# Substitutions in a nanobody against a PadR-family protein

The target is Transcription regulator PadR N-terminal domain-containing protein, from Bacillota.

Target sequence: MPKKQLDTLTEPMYYTLIALMTPKCGIEITEFVRDLTQGRVRLVPGTLYAILSKFESEALIDEVMLEGRKRIYQITEKGKVMLMEEHQRLETMLKEGEIGLKMQKGDSL

Starting nanobody, numbered sequentially rather than by an antibody scheme: QLQLVESGGGLVQAGGSMRLSCAASRNIDEYSMGWHRQAPGKQRELVAKIFPDGPRYADSVKGRFTISRDNTKNTVYLQMNSLKVEDTAVYYCAADDSSRREYYWGQGTQVTVSS

Here is the predicted structure of the unmutated complex.
């Protein structure tokens, strides 16, 4: 039985993993996600460090170096696979949802 | 607060083995313990780290290095086999609890691998 404890990603987890497609420290992750989502997703420090700890324990990211006091993380190959699978899942749900949303006559989408 | 003291470093010939130890000043049960190294002129890099479901290793050391811990002795070990000149570095013990933002380092121990 694999020890995988994540099947899907919460929204903060999804965007954190996206941010780590390139090496980043915690502040850079927060800024990247804020900018990408135009402020819709905010990563407060406690939430961010819990996510980073979980991702590291699941081998989805690695701490790759230390620049001064800043711990630098980056996505692993396993993390990239999970991210791609989650992206595909969301795309599928979007397409299926569009079908369901169109079943109500007169509704504006 | 948490103090880490490495020992066991020294000079070793390529192909040889060496075991590093890291003694912690108090209980380490709640920490993810690991080893990093820093060669001259390079940034400190992760070598190995223990998680609840097992250890993980940098690609450069997989199959050659083994990390282990003995929580009853508050000690972490790094067994290094098939050593290469490229493994020459100062090796640092680290204790990590990123959910509590606690991150502690030892003073380091020099490992020198001669050809």
């Amino acid at each position: 039985m694999p020890k995988k404890q994540l099947d899907t990603l919460t929204e903060p987890m999804y965007y954190t993993l996206i941010a780590l497609m390139t090496p980043k420290c915690g502040i850079e992750i927060t800024e990247f996600v804020r900018d990408l989502t135009q402020g819709r997703v905010r990563l407060v420090p406690g939430t961010l460090y819990a996510i980073l700890s979980k991702f590291e324990s699941e081998a989805l990211i690695d701490e790759v170096m230390l620049e001064g006091r800043k711990r630098i993380y980056q996505i692993t190959e396993k993390g990239k696979v999970m991210l791609m699978e989650e992206h595909q899942r969301l795309e599928t749900m979007l397409k299926e949802g569009e079908i369901g949303l169109k079943m109500q006559k007169g509704d504006s989408l | 607060q948490l103090q880490l003291v490495e020992s066991g470093g020294g000079l070793v010939q390529a192909g040889g083995s060496m075991r590093l130890s890291c003694a912690a000043s108090r209980n380490i049960d709640e920490y993810s313990m690991g080893w990093h190294r820093q060669a001259p002129g390079k940034q400190r890099e992760l070598v190995a780290k223990i998680f609840p479901d097992g250890p993980r290793y940098a690609d450069s050391v997989k199959g050659r290095f083994t990390i282990s811990r003995d929580n009853t002795k508050n000690t972490v070990y790094l067994q290094m086999n098939s050593l290469k000149v490229e493994d020459t570095a100062v090796y640092y013990c680290a204790a990590d609890d990123s959910s509590r933002r606690e991150y502690y380092w030892g003073q380091g121990t020099q490992v020198t691998v001669s050809s």

Every structure and every effect on binding described here is predicted by computation, not measured.

## The CDR2 and CDR3 loops

For predicted binding to the target, is the D53Q/D96Y/R101F variant an upgrade or a downgrade?

A downgrade. In the starting binder, Asp53 of CDR2 grazes target Lys3 and Ser57. In CDR3, Asp96 forms a salt bridge with target Arg71, despite lying near the acidic target residues Glu56 and Glu63, and the binder's Arg101 rests against target Tyr49. The variant removes three charges and cannot be placed reliably on the target. No single substitution can be blamed, and the starting sequence remains the working design.

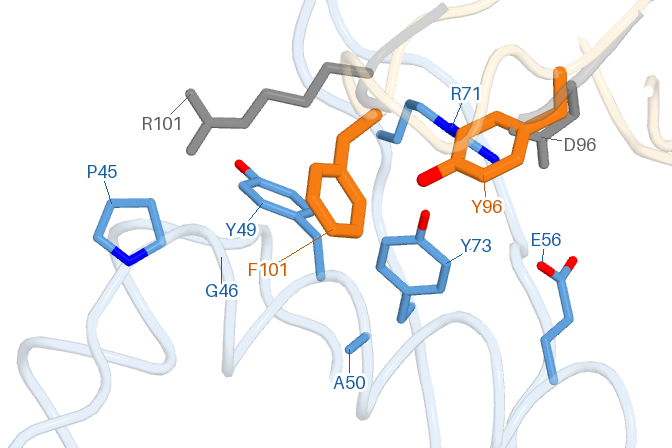
R101F and D96Y laid onto the earlier pose, with old side chains gray, new ones orange and target residues, including Tyr49, Glu56 and Arg71, blue. The close-ups each come from a single predicted structure, whose polar contacts are dashed; the text follows the consensus of the predictions, so the two can differ.

Is the binder predicted to bind the target better with D53K?

Yes, better. Where the aspartate only skimmed the surface, the binder's Lys53 makes a salt bridge with target Glu58 and a hydrogen bond to target Gln5. A longer, positive side chain probably suits this spot because it can reach the glutamate. Elsewhere, binder Leu46 settles against target Glu63, and binder Arg56 pairs with target Asp62. D53K enters the working design.

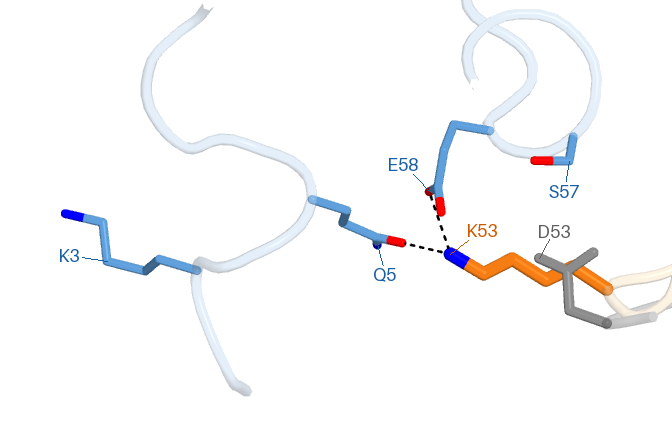
D53K with target Lys3, Gln5, Ser57 and Glu58.

True or false: relative to the working design, Y103D would be expected to favor binding.

False; it is expected to disfavor binding strongly. Tyr103 in CDR3 lies against target Glu63 and Arg71 and hydrogen-bonds to both. Aspartate gives up the ring and would bring a negative charge toward the glutamate, which may be why no dependable pose emerges. The tyrosine stays.

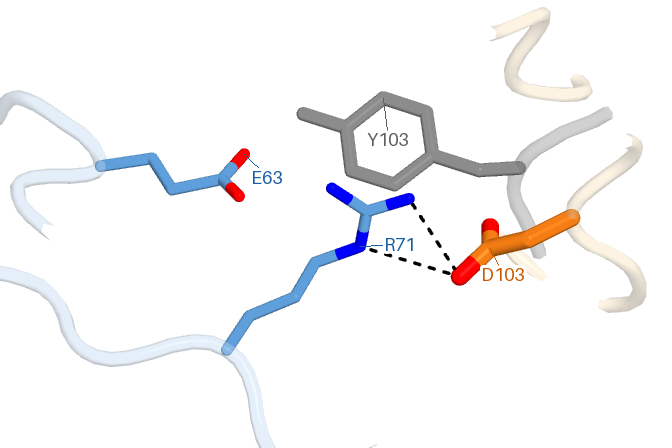
Y103D with target Glu63 and Arg71.

Good or bad for modelled binding: K49R?

Neither good nor bad. Lys49 in CDR2 touches target Glu56 and forms a salt bridge with it. Arginine keeps that bridge and adds one to target Glu63, while binder Asp96 is no longer close to that same acid. Both side chains, however, sit near the like charge of target Arg71. The apparent gains bring no clear benefit, and the binder keeps Lys49.

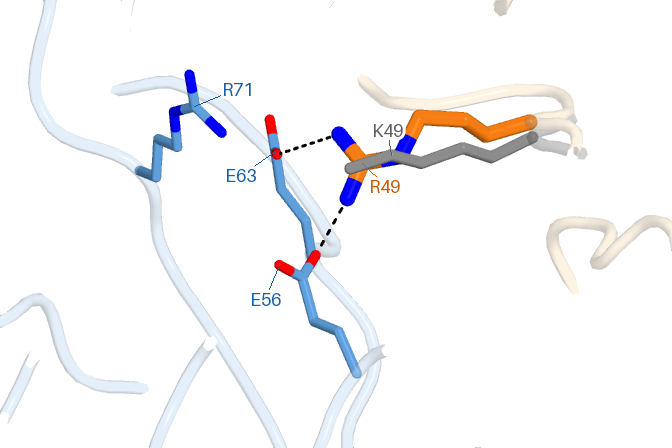
K49R with target Glu56, Glu63 and Arg71.

## Across the three CDRs

Is the E30K variant a computed upgrade or downgrade for binding?

A downgrade. Position 30 lies in CDR1, and neither glutamate nor lysine makes a lasting contact with the target there. The contacts do not explain the result, and the substitution is not adopted in this round.

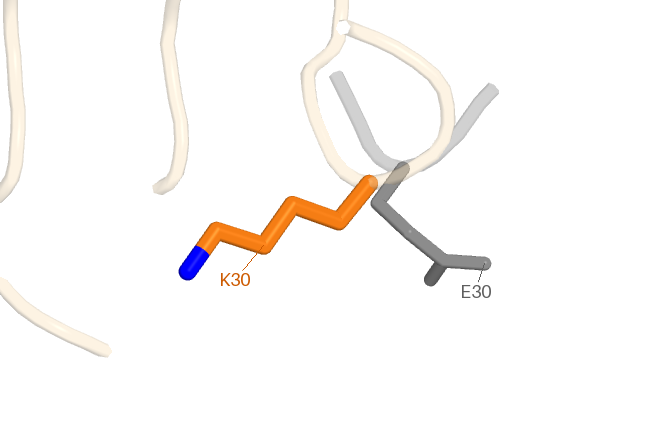
E30K, with no target residue near enough to be drawn.

Does modelled binding get better with Y103H?

No, much worse. Histidine offers an aromatic ring and can form hydrogen bonds, yet the variant has no well-defined position on the target. Its shorter side chain probably cannot match tyrosine's reach to target Glu63 and Arg71 while also lying against them. The working design is unchanged.

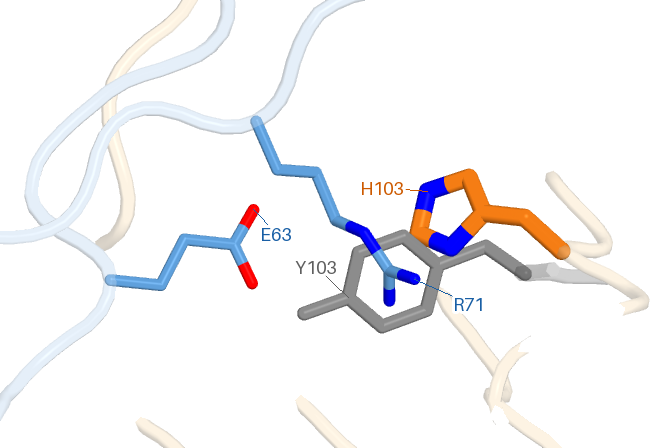
Y103H with target Glu63 and Arg71.

True or false: R56D is predicted to favor binding over the working design.

False; predicted binding falls sharply. Arg56 in CDR2 leans on target Ala59 and forms a salt bridge with target Asp62. Reversing the charge would set one aspartate near another, a plausible source of repulsion, though the variant's pose is too uncertain to show it. The arginine is retained.

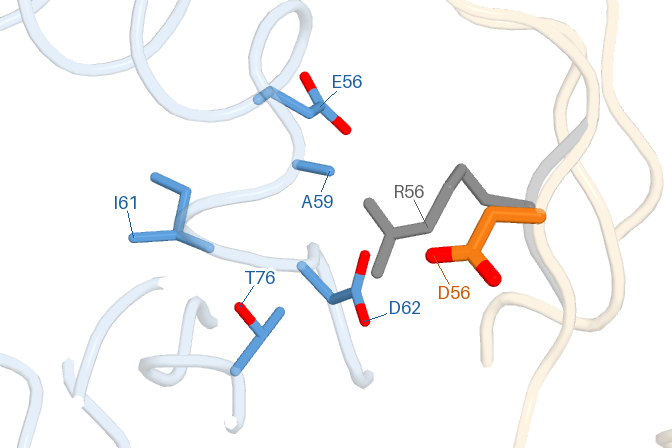
R56D laid onto the earlier pose, with target residues including Glu56, Ala59 and Asp62.

Good or bad for predicted binding: E30K/M33V/S98R?

Good. The two CDR1 positions have no persistent target contact before or after. In CDR3, Ser98 only brushed target Ser53, whereas the new arginine hydrogen-bonds to that residue's side chain and backbone and forms a salt bridge with target Glu56. These contacts offer a possible explanation, particularly as E30K alone was unfavorable, but no variant separates S98R from M33V. All three substitutions are carried forward.

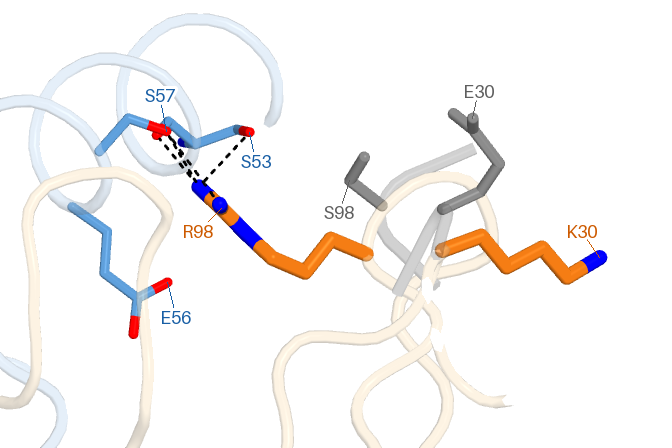
S98R and E30K with target Ser53, Glu56 and Ser57.

## Around target Glu56 and Arg71

In the predictions, is the F51R variant an upgrade or a downgrade for binding?

A large downgrade. Phe51 in CDR2 presses against target Glu56. Arginine might seem a natural partner for a glutamate, but it leaves the complex without a trustworthy pose. The site seems to call for the ring's packing surface more than for another charge, and phenylalanine stays.

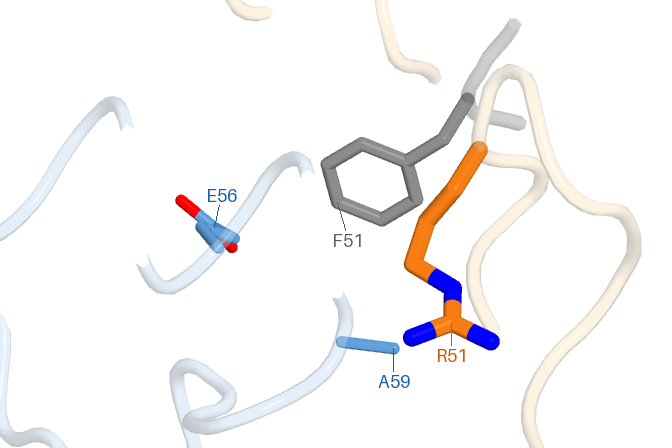
F51R with target Glu56 and Ala59.

Is the binder expected to hold the target better with D96T?

No, far worse. Threonine would relieve the like-charge pairing of binder Asp96 with target Glu56 and Glu63, but it also forfeits the salt bridge to target Arg71. No reliable pose results, suggesting that the bridge is worth more than the repulsion costs. The substitution is dropped.

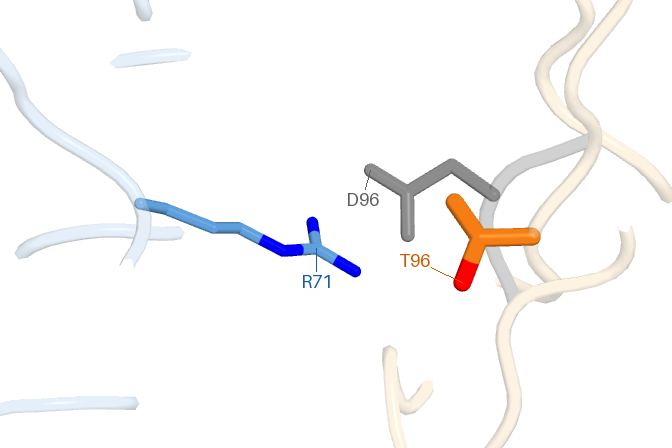
D96T laid onto the earlier pose, with target Arg71.

True or false: compared with the working design, F51N/R98H/R101D would favor computed binding.

False; it disfavors computed binding heavily. It removes the binder's Phe51 ring, the Arg98 side chain that engages target Ser53 and Glu56, and the Arg101 side chain that lies on target Tyr49. Binder residue 101 also makes a backbone hydrogen bond to target Arg71, whose fate is unknown because the new pose is unresolved. The loss cannot be divided among the substitutions, and none is kept.

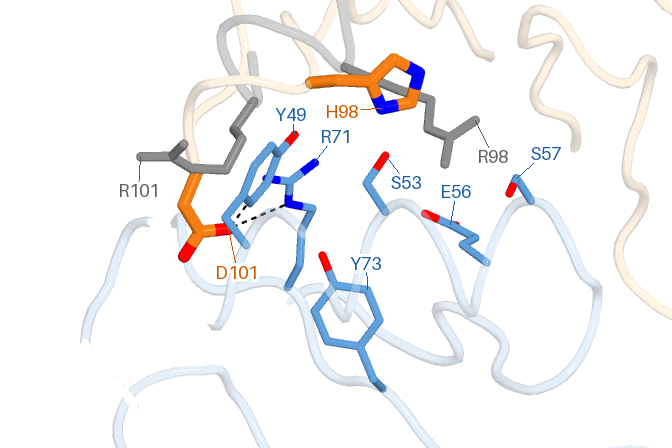
R98H and R101D with target residues including Tyr49, Ser53, Glu56 and Arg71.

Good or bad for expected binding: D96K?

Very bad. Lysine could in principle complement target Glu56 and Glu63, but it would face target Arg71 with a like charge where aspartate made a salt bridge. The variant cannot be positioned with confidence. Together with the threonine result, this points to the bridge as the reason to keep binder Asp96.

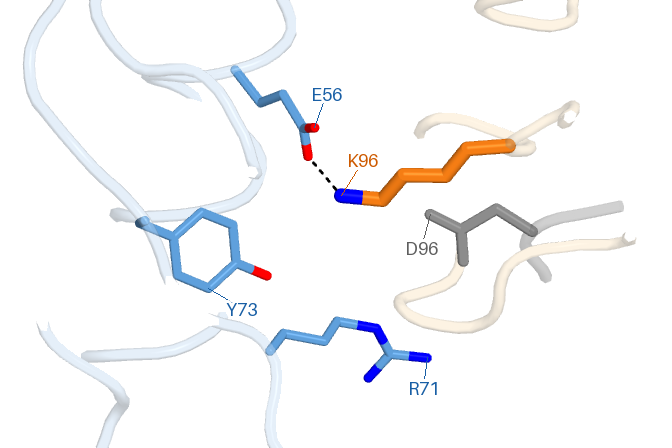
D96K with target Glu56, Arg71 and Tyr73.

For modelled binding, is the F51T variant an upgrade or a downgrade?

A steep downgrade. Small, branched threonine is unlikely to cover target Glu56 as the phenyl ring does, and the binder's placement becomes uncertain. A long charged replacement and a short polar one have now each fared badly alone, which supports a role for the ring. The binder keeps Phe51.

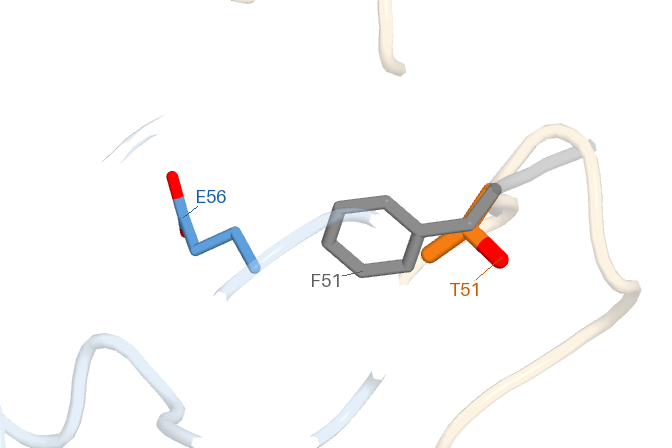
F51T with target Glu56.

## The target's strands and the binder's loops

Does the binder bind better with Y103F, according to the predictions?

No, much worse. The binder's Tyr103 now hydrogen-bonds to target Glu63 and rests against both that residue and target Arg71. Phenylalanine lacks only the hydroxyl, yet no convincing pose remains. The hydrogen bond therefore appears important, and tyrosine is retained.

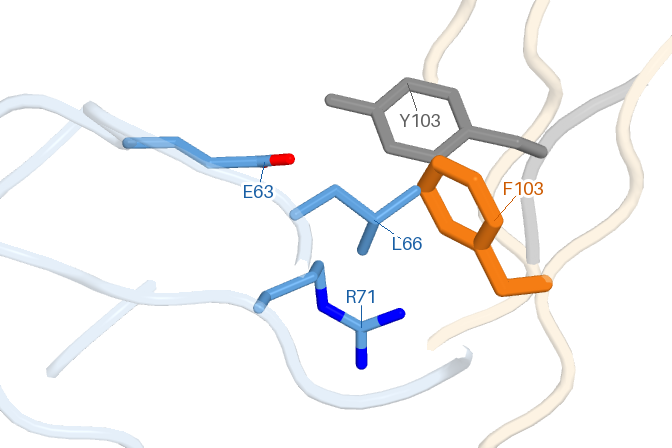
Y103F with target Glu63, Leu66 and Arg71.

True or false: R56Q would favor predicted binding relative to the working design.

False; it is predicted to be far less favorable. By this round, binder Arg56 hydrogen-bonds to the backbone of target Glu56 and Ile61, besides contacting target Ala59 and Asp62. Glutamine is polar but shorter and uncharged, and the variant's pose is unreliable. Since even a neutral replacement does poorly, arginine's charge and reach probably matter in themselves. It stays.

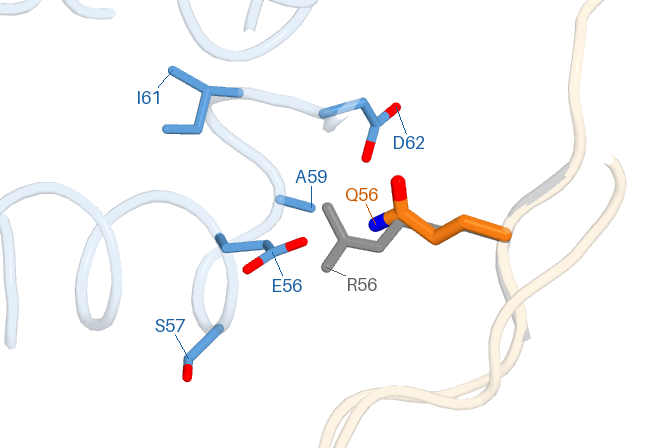
R56Q with target Glu56, Ser57, Ala59, Ile61 and Asp62.

Good or bad for computed binding: E102N?

Good. This CDR3 position makes only glancing contact with target Arg71, whether it holds glutamate or asparagine. The visible gain lies elsewhere, as framework His36 forms a hydrogen bond to target Glu63. Removing a negative charge may help against this acid-rich site, or the loop may settle differently. E102N joins the working design.

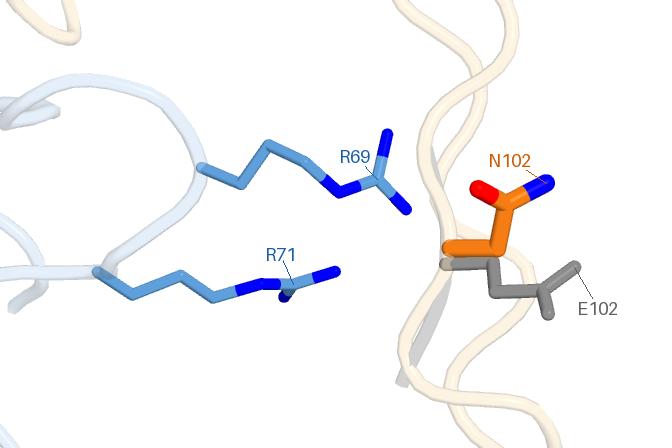
E102N with target Arg69 and Arg71.

Is the Y103L variant predicted to be an upgrade or a downgrade for binding?

A major downgrade. Leucine still touches target Arg71 but loses tyrosine's packing and hydrogen bond with target Glu63. Binder His36 also loses its bond to that glutamate, and binder Arg98 loses its bonds to target Ser53. The tyrosine, which is kept, seems to help hold the wider interface in place.

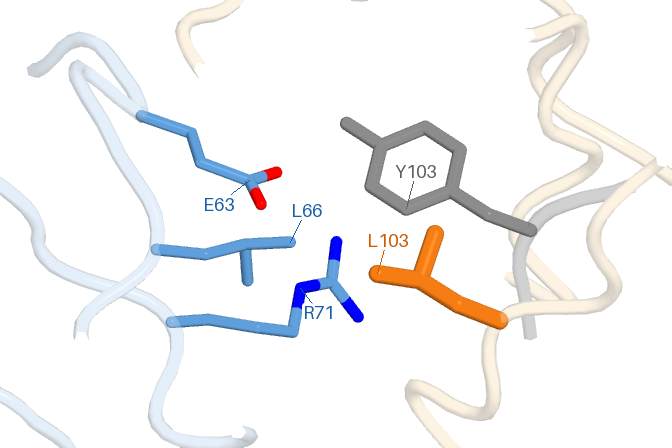
Y103L with target Glu63, Leu66 and Arg71.

Is binding to the target expected to be better with S32P?

Yes, better. Neither serine nor proline at this CDR1 position keeps contact with the target. Elsewhere, binder His36, Phe51 and Arg98 gain packing against target Leu66, Ser57 and Ser53, respectively. Target Glu63 is no longer near binder Asp96 but loses its salt bridge with binder Lys49, and binder Arg98 gives up its bond to the side chain of target Ser53. Proline restricts the backbone, so it may act by reshaping or stiffening the loop. S32P is kept.

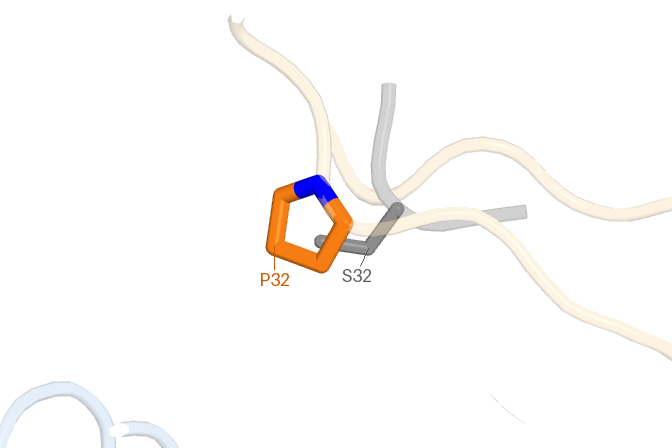
S32P, with no target residue near enough to be drawn.

## The whole interface

The best design overall carries E30K/S32P/M33V/D53K/S98R/E102N. It is predicted to bind far better than the starting nanobody, and its interface is modelled with confidence.

Final sequence: QLQLVESGGGLVQAGGSMRLSCAASRNIDKYPVGWHRQAPGKQRELVAKIFPKGPRYADSVKGRFTISRDNTKNTVYLQMNSLKVEDTAVYYCAADDRSRRNYYWGQGTQVTVSS

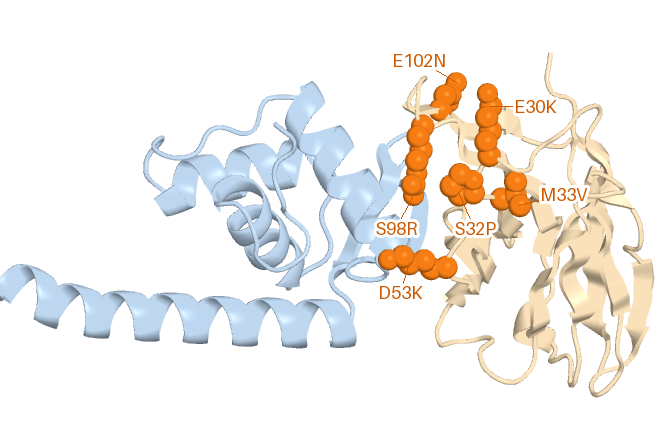
The final complex, with the target pale blue, the binder pale orange and side chains that differ from the start as orange spheres.

The predictions favor positive side chains placed to meet the target's acids: binder Lys49 and Arg98 at target Glu56, binder Lys53 at target Glu58, and binder Arg56 at target Asp62. Arginine serves about as well as lysine at position 49. Position 96 instead favors aspartate, opposite target Arg71.

They also favor two aromatic residues in the binder: Phe51 against target Glu56 and Ser57, and Tyr103, hydroxyl included, against target Glu63 and Arg71. Binder Arg101 rests on target Tyr49, though it is never varied alone. Framework residues, also untested, complete the modelled site: His36, Arg44 and Trp105 gather around target Leu66, while the backbones of binder Arg44 and Leu46 pair with target Leu66 and Val64. Away from the main contacts, the binder's Pro32 and Asn102 appear to help indirectly.

The predictions argue against replacing binder Phe51, Arg56, Asp96 or Tyr103, even by as small a step as removing the tyrosine's hydroxyl. They also argue against adding positive charge indiscriminately: it is most clearly favored where it reaches a target acid without sacrificing an established contact.